# Reshaping a nanobody's interface with an ArsR-type protein

The starting design was a nanobody (VHH) modelled against an HTH arsR-type domain-containing protein from Pseudomonadota.

Target: MRSSNETSRDQPEEAAAPSDLLHDLRPHAALAVRLLKAMAHEERLLILCRLLAGECSAGELARDSALSQSAFSQHLTVLRGEGLVTSRKEAQTVFYSLARPDVADILYVLKRSCGA

Starting nanobody: EVQLVESGGGLVQPGGSLRLSCAASGFNIGSNNYIGWVRRAPGKGEELVARILPKFDVTYYADSVKGRFTISADISKNTAYLQMNSLRVEDTAVYYCARKRIGDGPNLANVIWGQGTLVTVSS

Predicted starting complex, target first:
Amino acid sequence: MRSSNETSRDQPEEAAAPSDLLHDLRPHAALAVRLLKAMAHEERLLILCRLLAGECSAGELARDSALSQSAFSQHLTVLRGEGLVTSRKEAQTVFYSLARPDVADILYVLKRSCGA
Amino acid sequence: EVQLVESGGGLVQPGGSLRLSCAASGFNIGSNNYIGWVRRAPGKGEELVARILPKFDVTYYADSVKGRFTISADISKNTAYLQMNSLRVEDTAVYYCARKRIGDGPNLANVIWGQGTLVTVSS
């Protein structure tokens, strides 16, 4: 059956306060979604979790992955391109580390929520 | 005013134990900080001995010390510890506490170092 909902939107609203808040939140939501999309893959989460222990070479990160070398490298490219990891070169070895403390904070919350 | 003050070094016989402390000030070790020890033996380069991220209680150990050394942190005392057991002559070195924040990048100027504490293992 159809329900005839009253329009609670008939209340006078302070347009400045509610619209100011929504205007301010929209750019944050877009950035948050981009960050979450960059993290939203099992292999990328595992890479980020391994990097909590400190910097790690690409070879060390790949050691336990079931992915092909090229598929694994694509995940590192996504993480680096989205600014979640940074790298340094020492001789012929590339080392990766976490670039953002907020990524570590998100991983902390996920650890407590999913594996507490 | 960020500082690390090490203590606990000294002379010990092979097989003995020492506990190093690294008291931090000017920052909270429970934030996104790695705290660790690097050692430098005479005529040798620097070796990362152990590192902890206290927020997650995640640790790293060099192969040379696994099973003998234990790193820990007490966030309420803002202090990290390195328990060194079954010490060997080759563990003789100056031990430096070091801190690096997540996100500081590769710039070594962002690493904060303690003054160093000497550990001598000798008969």

Residues are numbered sequentially along each chain, not by an antibody scheme. All structures and binding changes here came from a prediction model's assessment of each variant, not from measurement.

In the binder's CDR1, Tyr34 hydrogen-bonded to the backbone of target Leu51 and Leu52 at a helix end, while Asn32 reached target Pro101 and Asp105 on another helix. In CDR2, Arg51, Leu53 and Val58 gathered around target Leu52 and Ala53, Phe56 bridged the two helices, and Lys55 paired with target Asp105. CDR3 set Ile102 against target Leu98 and Pro101, and Pro106 against target Arg88.

Each step was made from, and compared with, the best design so far, called the reference.

## The target's strands and the edges of CDR2

Step 1, Pro106Leu, replaced the proline resting on target Arg88. Computed binding went down, and the variant could not be placed reliably. A larger hydrophobic side chain may fit poorly against this polar strand.

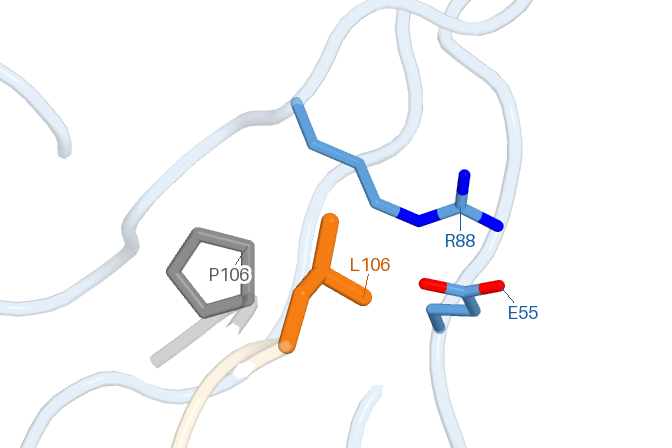
Pro106Leu near target Glu55 and Arg88, with the old side chain gray, the new one orange and target residues blue. These views use one predicted model apiece and draw its polar contacts as dashes; the text goes by what most predictions agree on, which may be fewer bonds.

Step 2 was Lys55Gln/Gly103Ala. The lysine had formed a salt bridge with target Asp105 and leaned on Tyr108, while the CDR3 glycine grazed target Leu98 through Pro101. The modelled interaction became far weaker, with no dependable pose. Lost charge or a crowded loop could be responsible, but the substitutions were not tested separately.

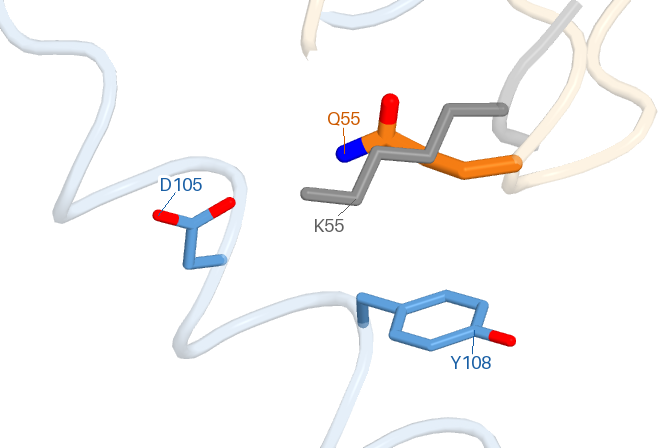
Lys55Gln beside target Asp105 and Tyr108.

Asn110Phe, in step 3, changed a CDR3 residue with no lasting target contact. Computed binding stayed about level, and the substitution was not kept. The phenylalanine found no partner either, which may explain the indifference, although binder Pro106 now also touched target Thr86 and Ser87.

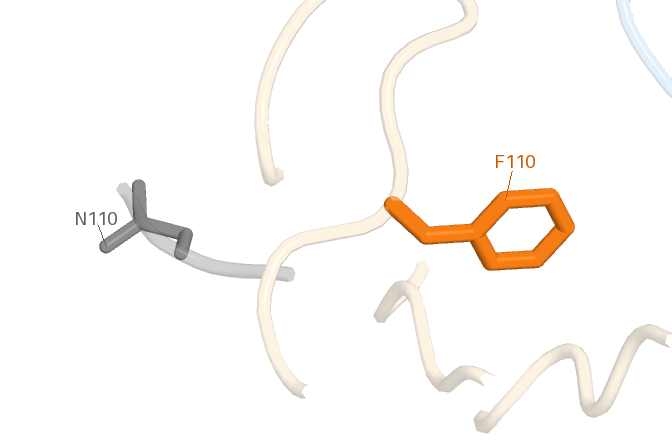
Asn110Phe, with the old binder laid onto the new pose and no target residue close enough to draw.

Step 4, Val58Ile/Leu108Lys, altered a valine lying on target Ala53 and a CDR3 leucine without a steady partner. The pair outperformed the start in silico and became the reference. Ile58 covered target Leu52 as well as Ala53, and Lys108 formed a salt bridge with target Glu90, despite the nearby positive charge of target Arg88. Binder Arg51 and Ile102 gained contact with target Gly54 and Arg100, respectively, while Phe56 left target Leu52. Wider hydrophobic coverage, the charge pair or both may have helped.

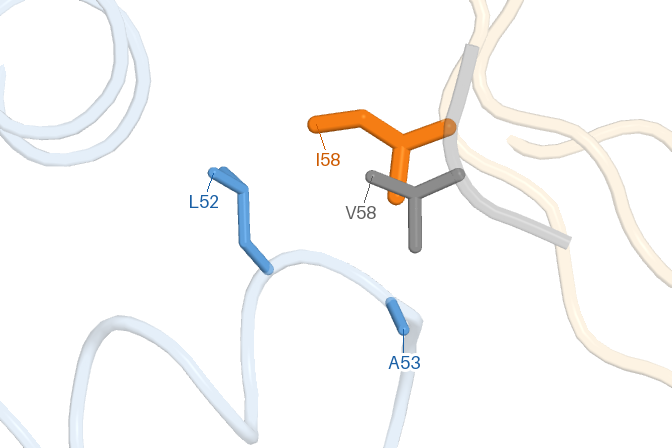
Val58Ile against target Leu52 and Ala53.

In step 5, Lys108Asp reversed the charge that sat by target Glu90 and Arg88. The modelled interaction weakened. The aspartate held no steady contact, and binder Ile102 lost target Arg100. A short acidic side chain would probably be repelled by Glu90, and it did not pair with Arg88 instead.

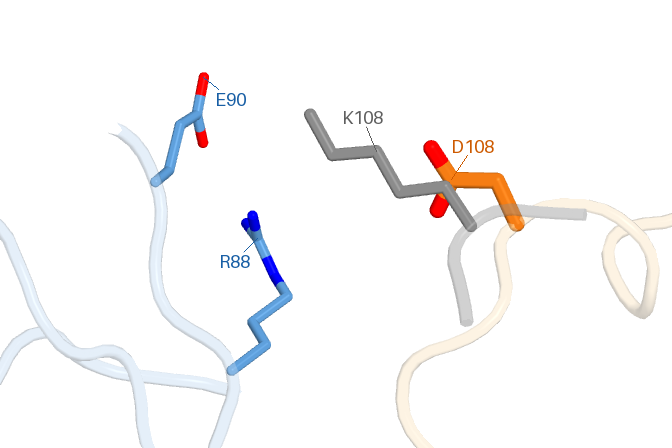
Lys108Asp near target Arg88 and Glu90.

## The aromatic contacts around target Leu52

Step 6, Tyr34Leu, exchanged the ring that lay on target Leu52 and Gly54 and hydrogen-bonded to the backbone of Leu51 and Leu52. Computed binding fell sharply. The leucine touched target Ala53 and Gly54 but made neither bond. Helix ends often expose backbone carbonyls, and a leucine side chain has no donor to offer them, a likely reason for the loss.

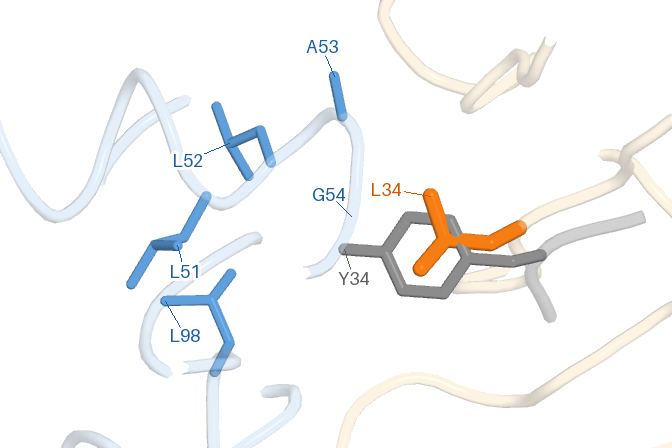
Tyr34Leu among target Leu51, Leu52, Ala53, Gly54 and Leu98.

Step 7 was Phe56Leu/Thr59Ser, both in CDR2. The phenylalanine had rested on target Ala104, Asp105 and Tyr108, while the threonine only brushed target Ala53. This variant underperformed badly in silico. Leu56 touched target Leu52 and Tyr108, and Ser59 remained marginal. Losing the ring's coverage of the helix seemed the likelier cause, though this step alone could not establish that.

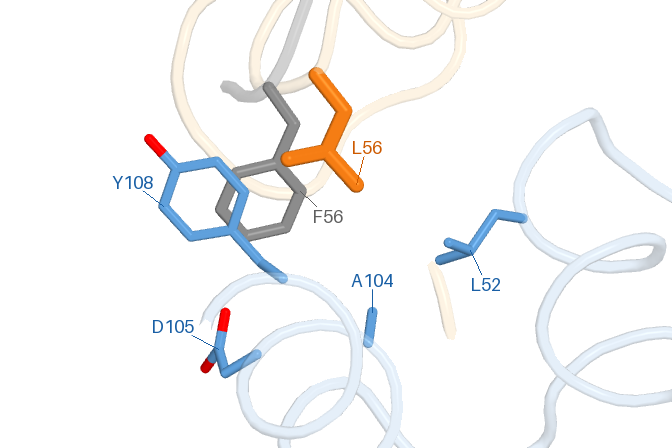
Phe56Leu with target Leu52, Ala104, Asp105 and Tyr108.

Step 8, Arg51Tyr/Phe56Val, changed the same ring along with the arginine that bonded to the backbone of target Ala53 and touched Gly54. The modelled interaction was much weaker, and no trustworthy pose emerged. Tyrosine may not reproduce arginine's hydrogen bonding, and valine may be too small, but their shares could not be separated.

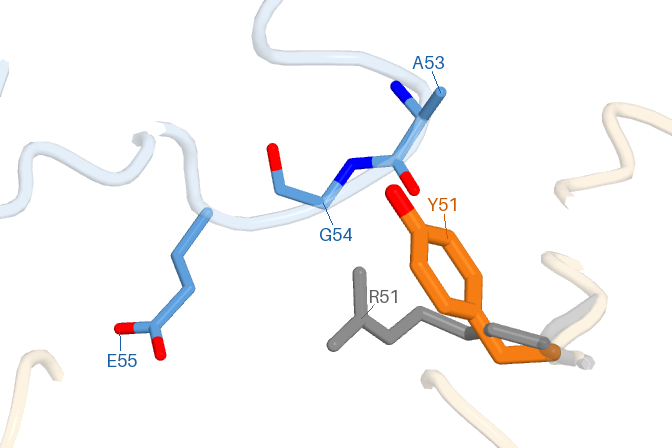
Arg51Tyr near target Ala53, Gly54 and Glu55, with the variant laid onto the earlier design's pose.

Step 9 applied Phe56Leu alone to the ring on target Ala104, Asp105 and Tyr108. Computed binding dropped steeply, leaving the pose uncertain. This substitution was therefore enough for a large predicted loss without Thr59Ser, suggesting that the site needs more than hydrophobicity.

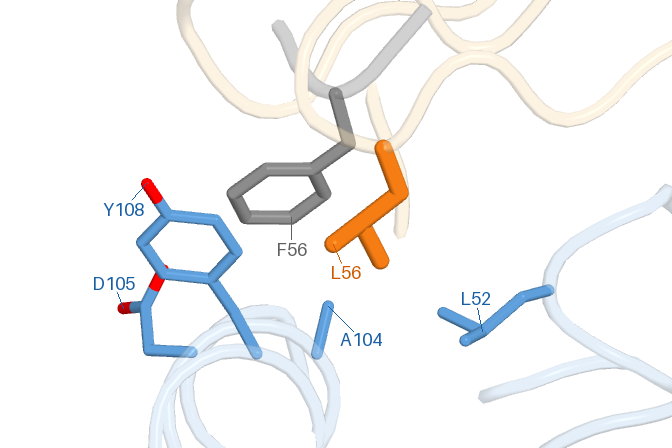
Phe56Leu beside target Leu52, Ala104, Asp105 and Tyr108.

Tyr34Trp, step 10, enlarged the ring bonded to target Leu51 and Leu52. It was expected to hurt considerably. The tryptophan lay on target Leu52 and Ala53 and kept the backbone bond to Leu52, but not to Leu51. Binder Ile102 also slipped off target Arg100 and Pro101. Together with the leucine result, this suggested that both tyrosine's size and its hydroxyl suit the helix end.

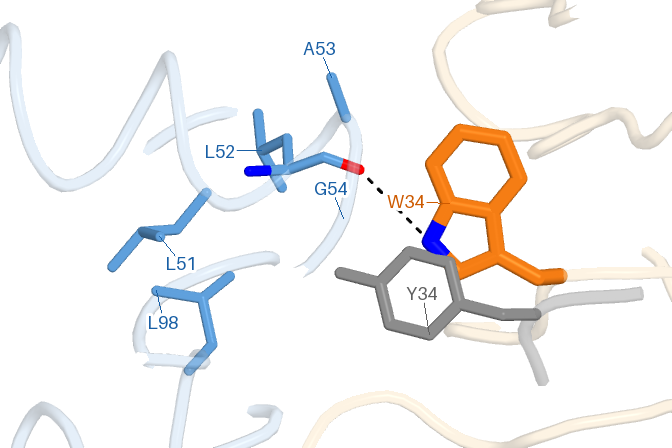
Tyr34Trp among target Leu51, Leu52, Ala53, Gly54 and Leu98.

In step 11, Phe56Ile put a branched side chain where the ring met target Ala104, Asp105 and Tyr108. The variant fell far below the reference in silico. Like leucine in step 7, isoleucine touched target Leu52 and Tyr108 but missed Ala104 and Asp105. A broad, flat ring probably covers this helix better.

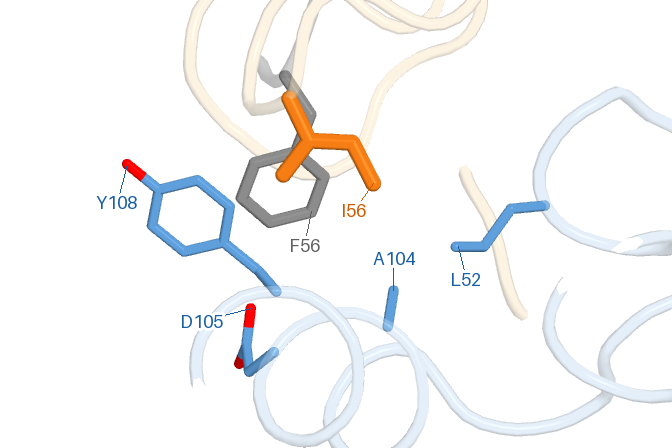
Phe56Ile with target Leu52, Ala104, Asp105 and Tyr108.

## The helix face at target Pro101 and Asp105

Step 12, Asn32Tyr, replaced a CDR1 residue that in the reference simply rested on target Pro101. Computed binding went up, and the variant became the reference. Tyr32 lay across target Pro101 and Asp105 and hydrogen-bonded to the latter, while binder Lys55 lost its salt bridge to that aspartate. A ring offering both surface and a hydrogen bond apparently outweighed the loss.

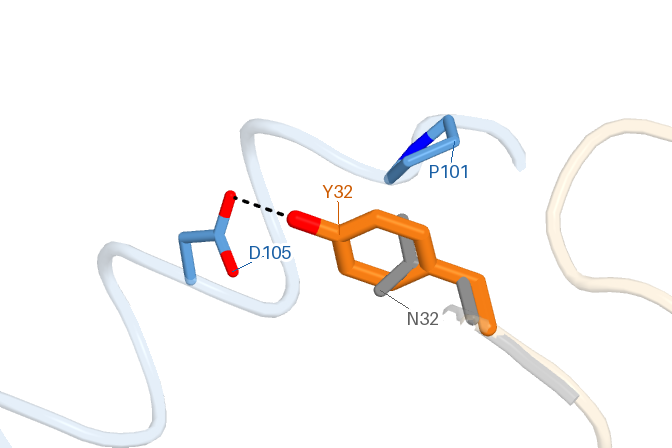
Asn32Tyr against target Pro101 and Asp105.

Step 13, Tyr32Gln/Lys55Arg, changed that tyrosine and the lysine, which now only skimmed target Asp105. The modelled interaction weakened greatly. Gln32 nevertheless hydrogen-bonded to target Pro101 and Asp105, and Arg55 restored the salt bridge, though binder Leu53 lost target Leu52. Added polar contacts may not make up for lost packing, but neither substitution could be blamed alone.

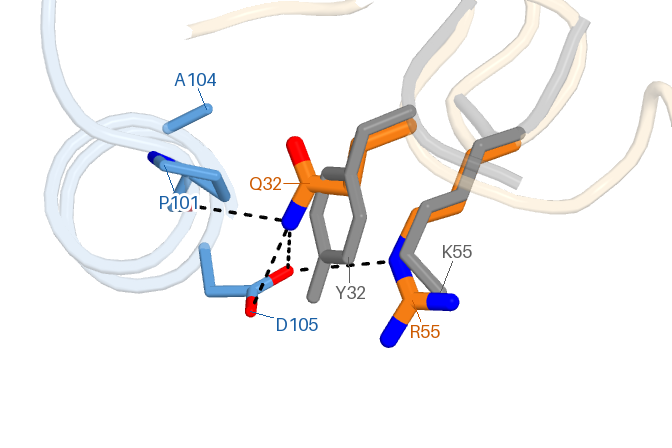
Tyr32Gln/Lys55Arg near target Pro101, Ala104 and Asp105.

## Along CDR2 and CDR3

Thr59Asn, in step 14, altered a residue in glancing contact with target Ala53. It performed about the same in silico and was not carried forward. The asparagine had no regular partner, consistent with a position that contributes little.

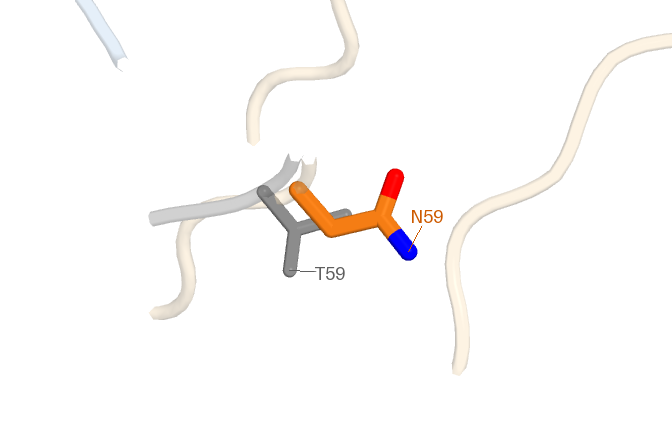
Thr59Asn, with no target residue near enough to draw.

Step 15, Lys100Thr, shortened a CDR3 residue that scarcely reached target Ser97. The modelled interaction grew stronger, making this the reference. The threonine made no steady target contact, so the contacts did not explain the gain.

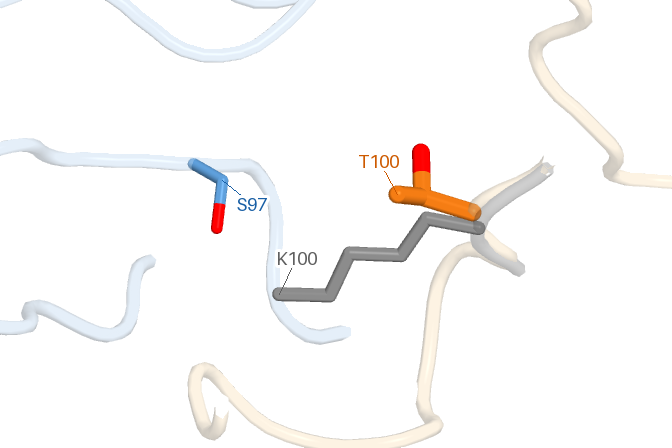
Lys100Thr near target Ser97.

Step 16 was Arg51Met/Phe56Val. The arginine, though close to target Arg50, had bonded to the backbone of target Ala53 and Glu55, while the ring lay on target Ala104 and Tyr108. Computed binding went far down, with no reliable placement. Relieving the like-charge encounter presumably could not offset removing both the arginine's donors and the ring.

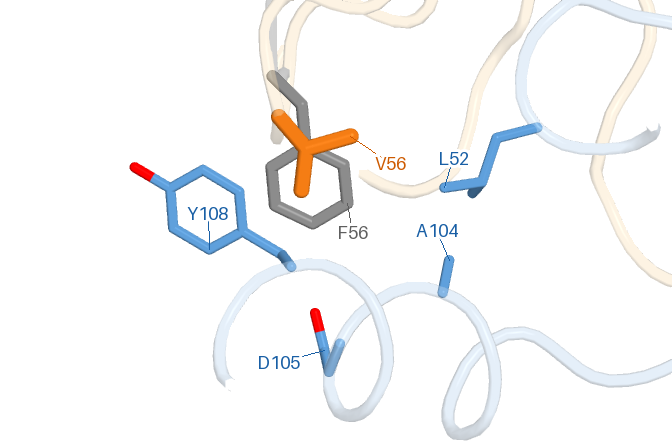
Phe56Val with target Leu52, Ala104, Asp105 and Tyr108.

In step 17, Ile58Met lengthened the side chain covering target Leu52 and Ala53. It underperformed in silico. The methionine kept target Leu52 but traded Ala53 for Lys111. Valine and isoleucine had both touched Ala53, so a compact, branched shape may sit better here.

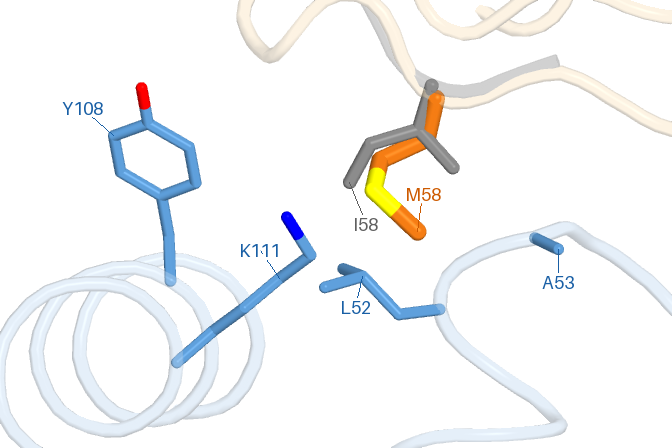
Ile58Met among target Leu52, Ala53, Tyr108 and Lys111.

Step 18, Pro106Asn, replaced the proline lying along target Thr86, Ser87 and Arg88. Computed binding was essentially unchanged, and the proline stayed. The asparagine hydrogen-bonded to target Thr86 and Ser97 and still touched Arg88, while binder Tyr60 met target Arg50. These bonds, unavailable to a leucine side chain, may have compensated for the proline's fit.

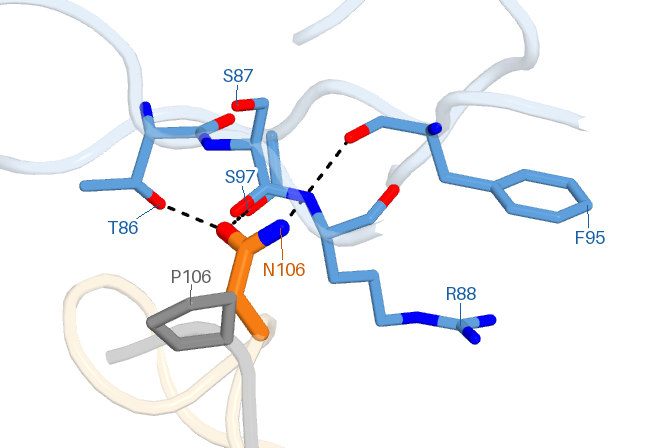
Pro106Asn beside target Thr86, Ser87, Arg88, Phe95 and Ser97.

Step 19, Phe56Trp/Ile58Trp, enlarged both the ring on target Ala104 and Tyr108 and the side chain on target Leu52 and Ala53. The pair was expected to hurt severely, and its pose could not be settled. Two nearby tryptophans may overcrowd this surface, although neither was tried alone.

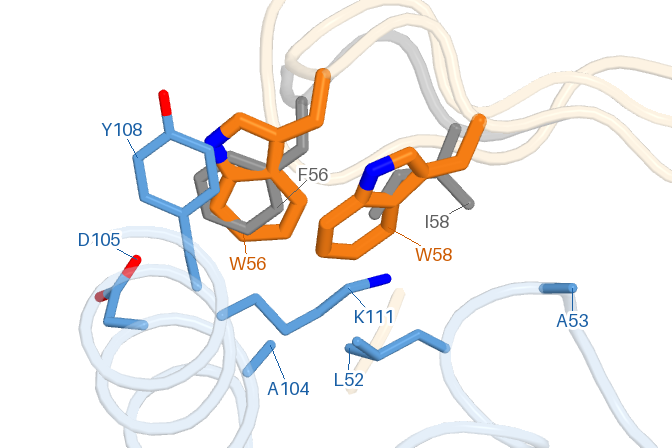
Phe56Trp/Ile58Trp with target Leu52, Ala53, Ala104, Asp105, Tyr108 and Lys111.

## The whole interface

The best design carried Asn32Tyr/Val58Ile/Lys100Thr/Leu108Lys. It far outperformed the start in silico, with an interface predicted at moderate confidence.

Final nanobody: EVQLVESGGGLVQPGGSLRLSCAASGFNIGSYNYIGWVRRAPGKGEELVARILPKFDITYYADSVKGRFTISADISKNTAYLQMNSLRVEDTAVYYCARTRIGDGPNKANVIWGQGTLVTVSS

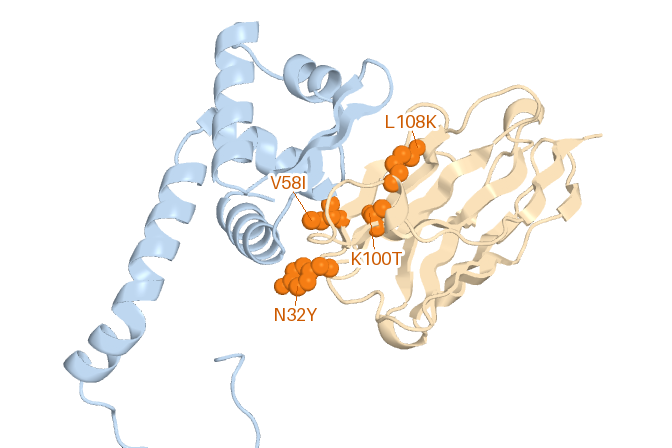
The final complex, with the target pale blue, the binder pale orange and side chains that differ from the start as orange spheres.

Against this target, the predictions favored three binder aromatics: Tyr34 at the backbone of target Leu51 and Leu52, Phe56 on target Ala104 and Tyr108, and Tyr32 across target Pro101 and Asp105. Around them, they preferred a compact hydrophobic Ile58 on target Leu52 and Ala53, a positive Lys108 near target Glu90 and, for unclear reasons, threonine over lysine at binder position 100. Binder position 106 accepted proline or asparagine. The favored design also retained Arg51's bonds to the target backbone and the hydrophobic contacts of binder Leu53 and Ile102, though none was tested in isolation.

The predictions argued against aliphatic side chains at binder position 56, leucine or tryptophan at 34, methionine at 58, leucine at 106 and an acid at 108. Overall, they favored well-fitted rings on the target's helices, with hydrogen-bond donors facing its exposed backbone.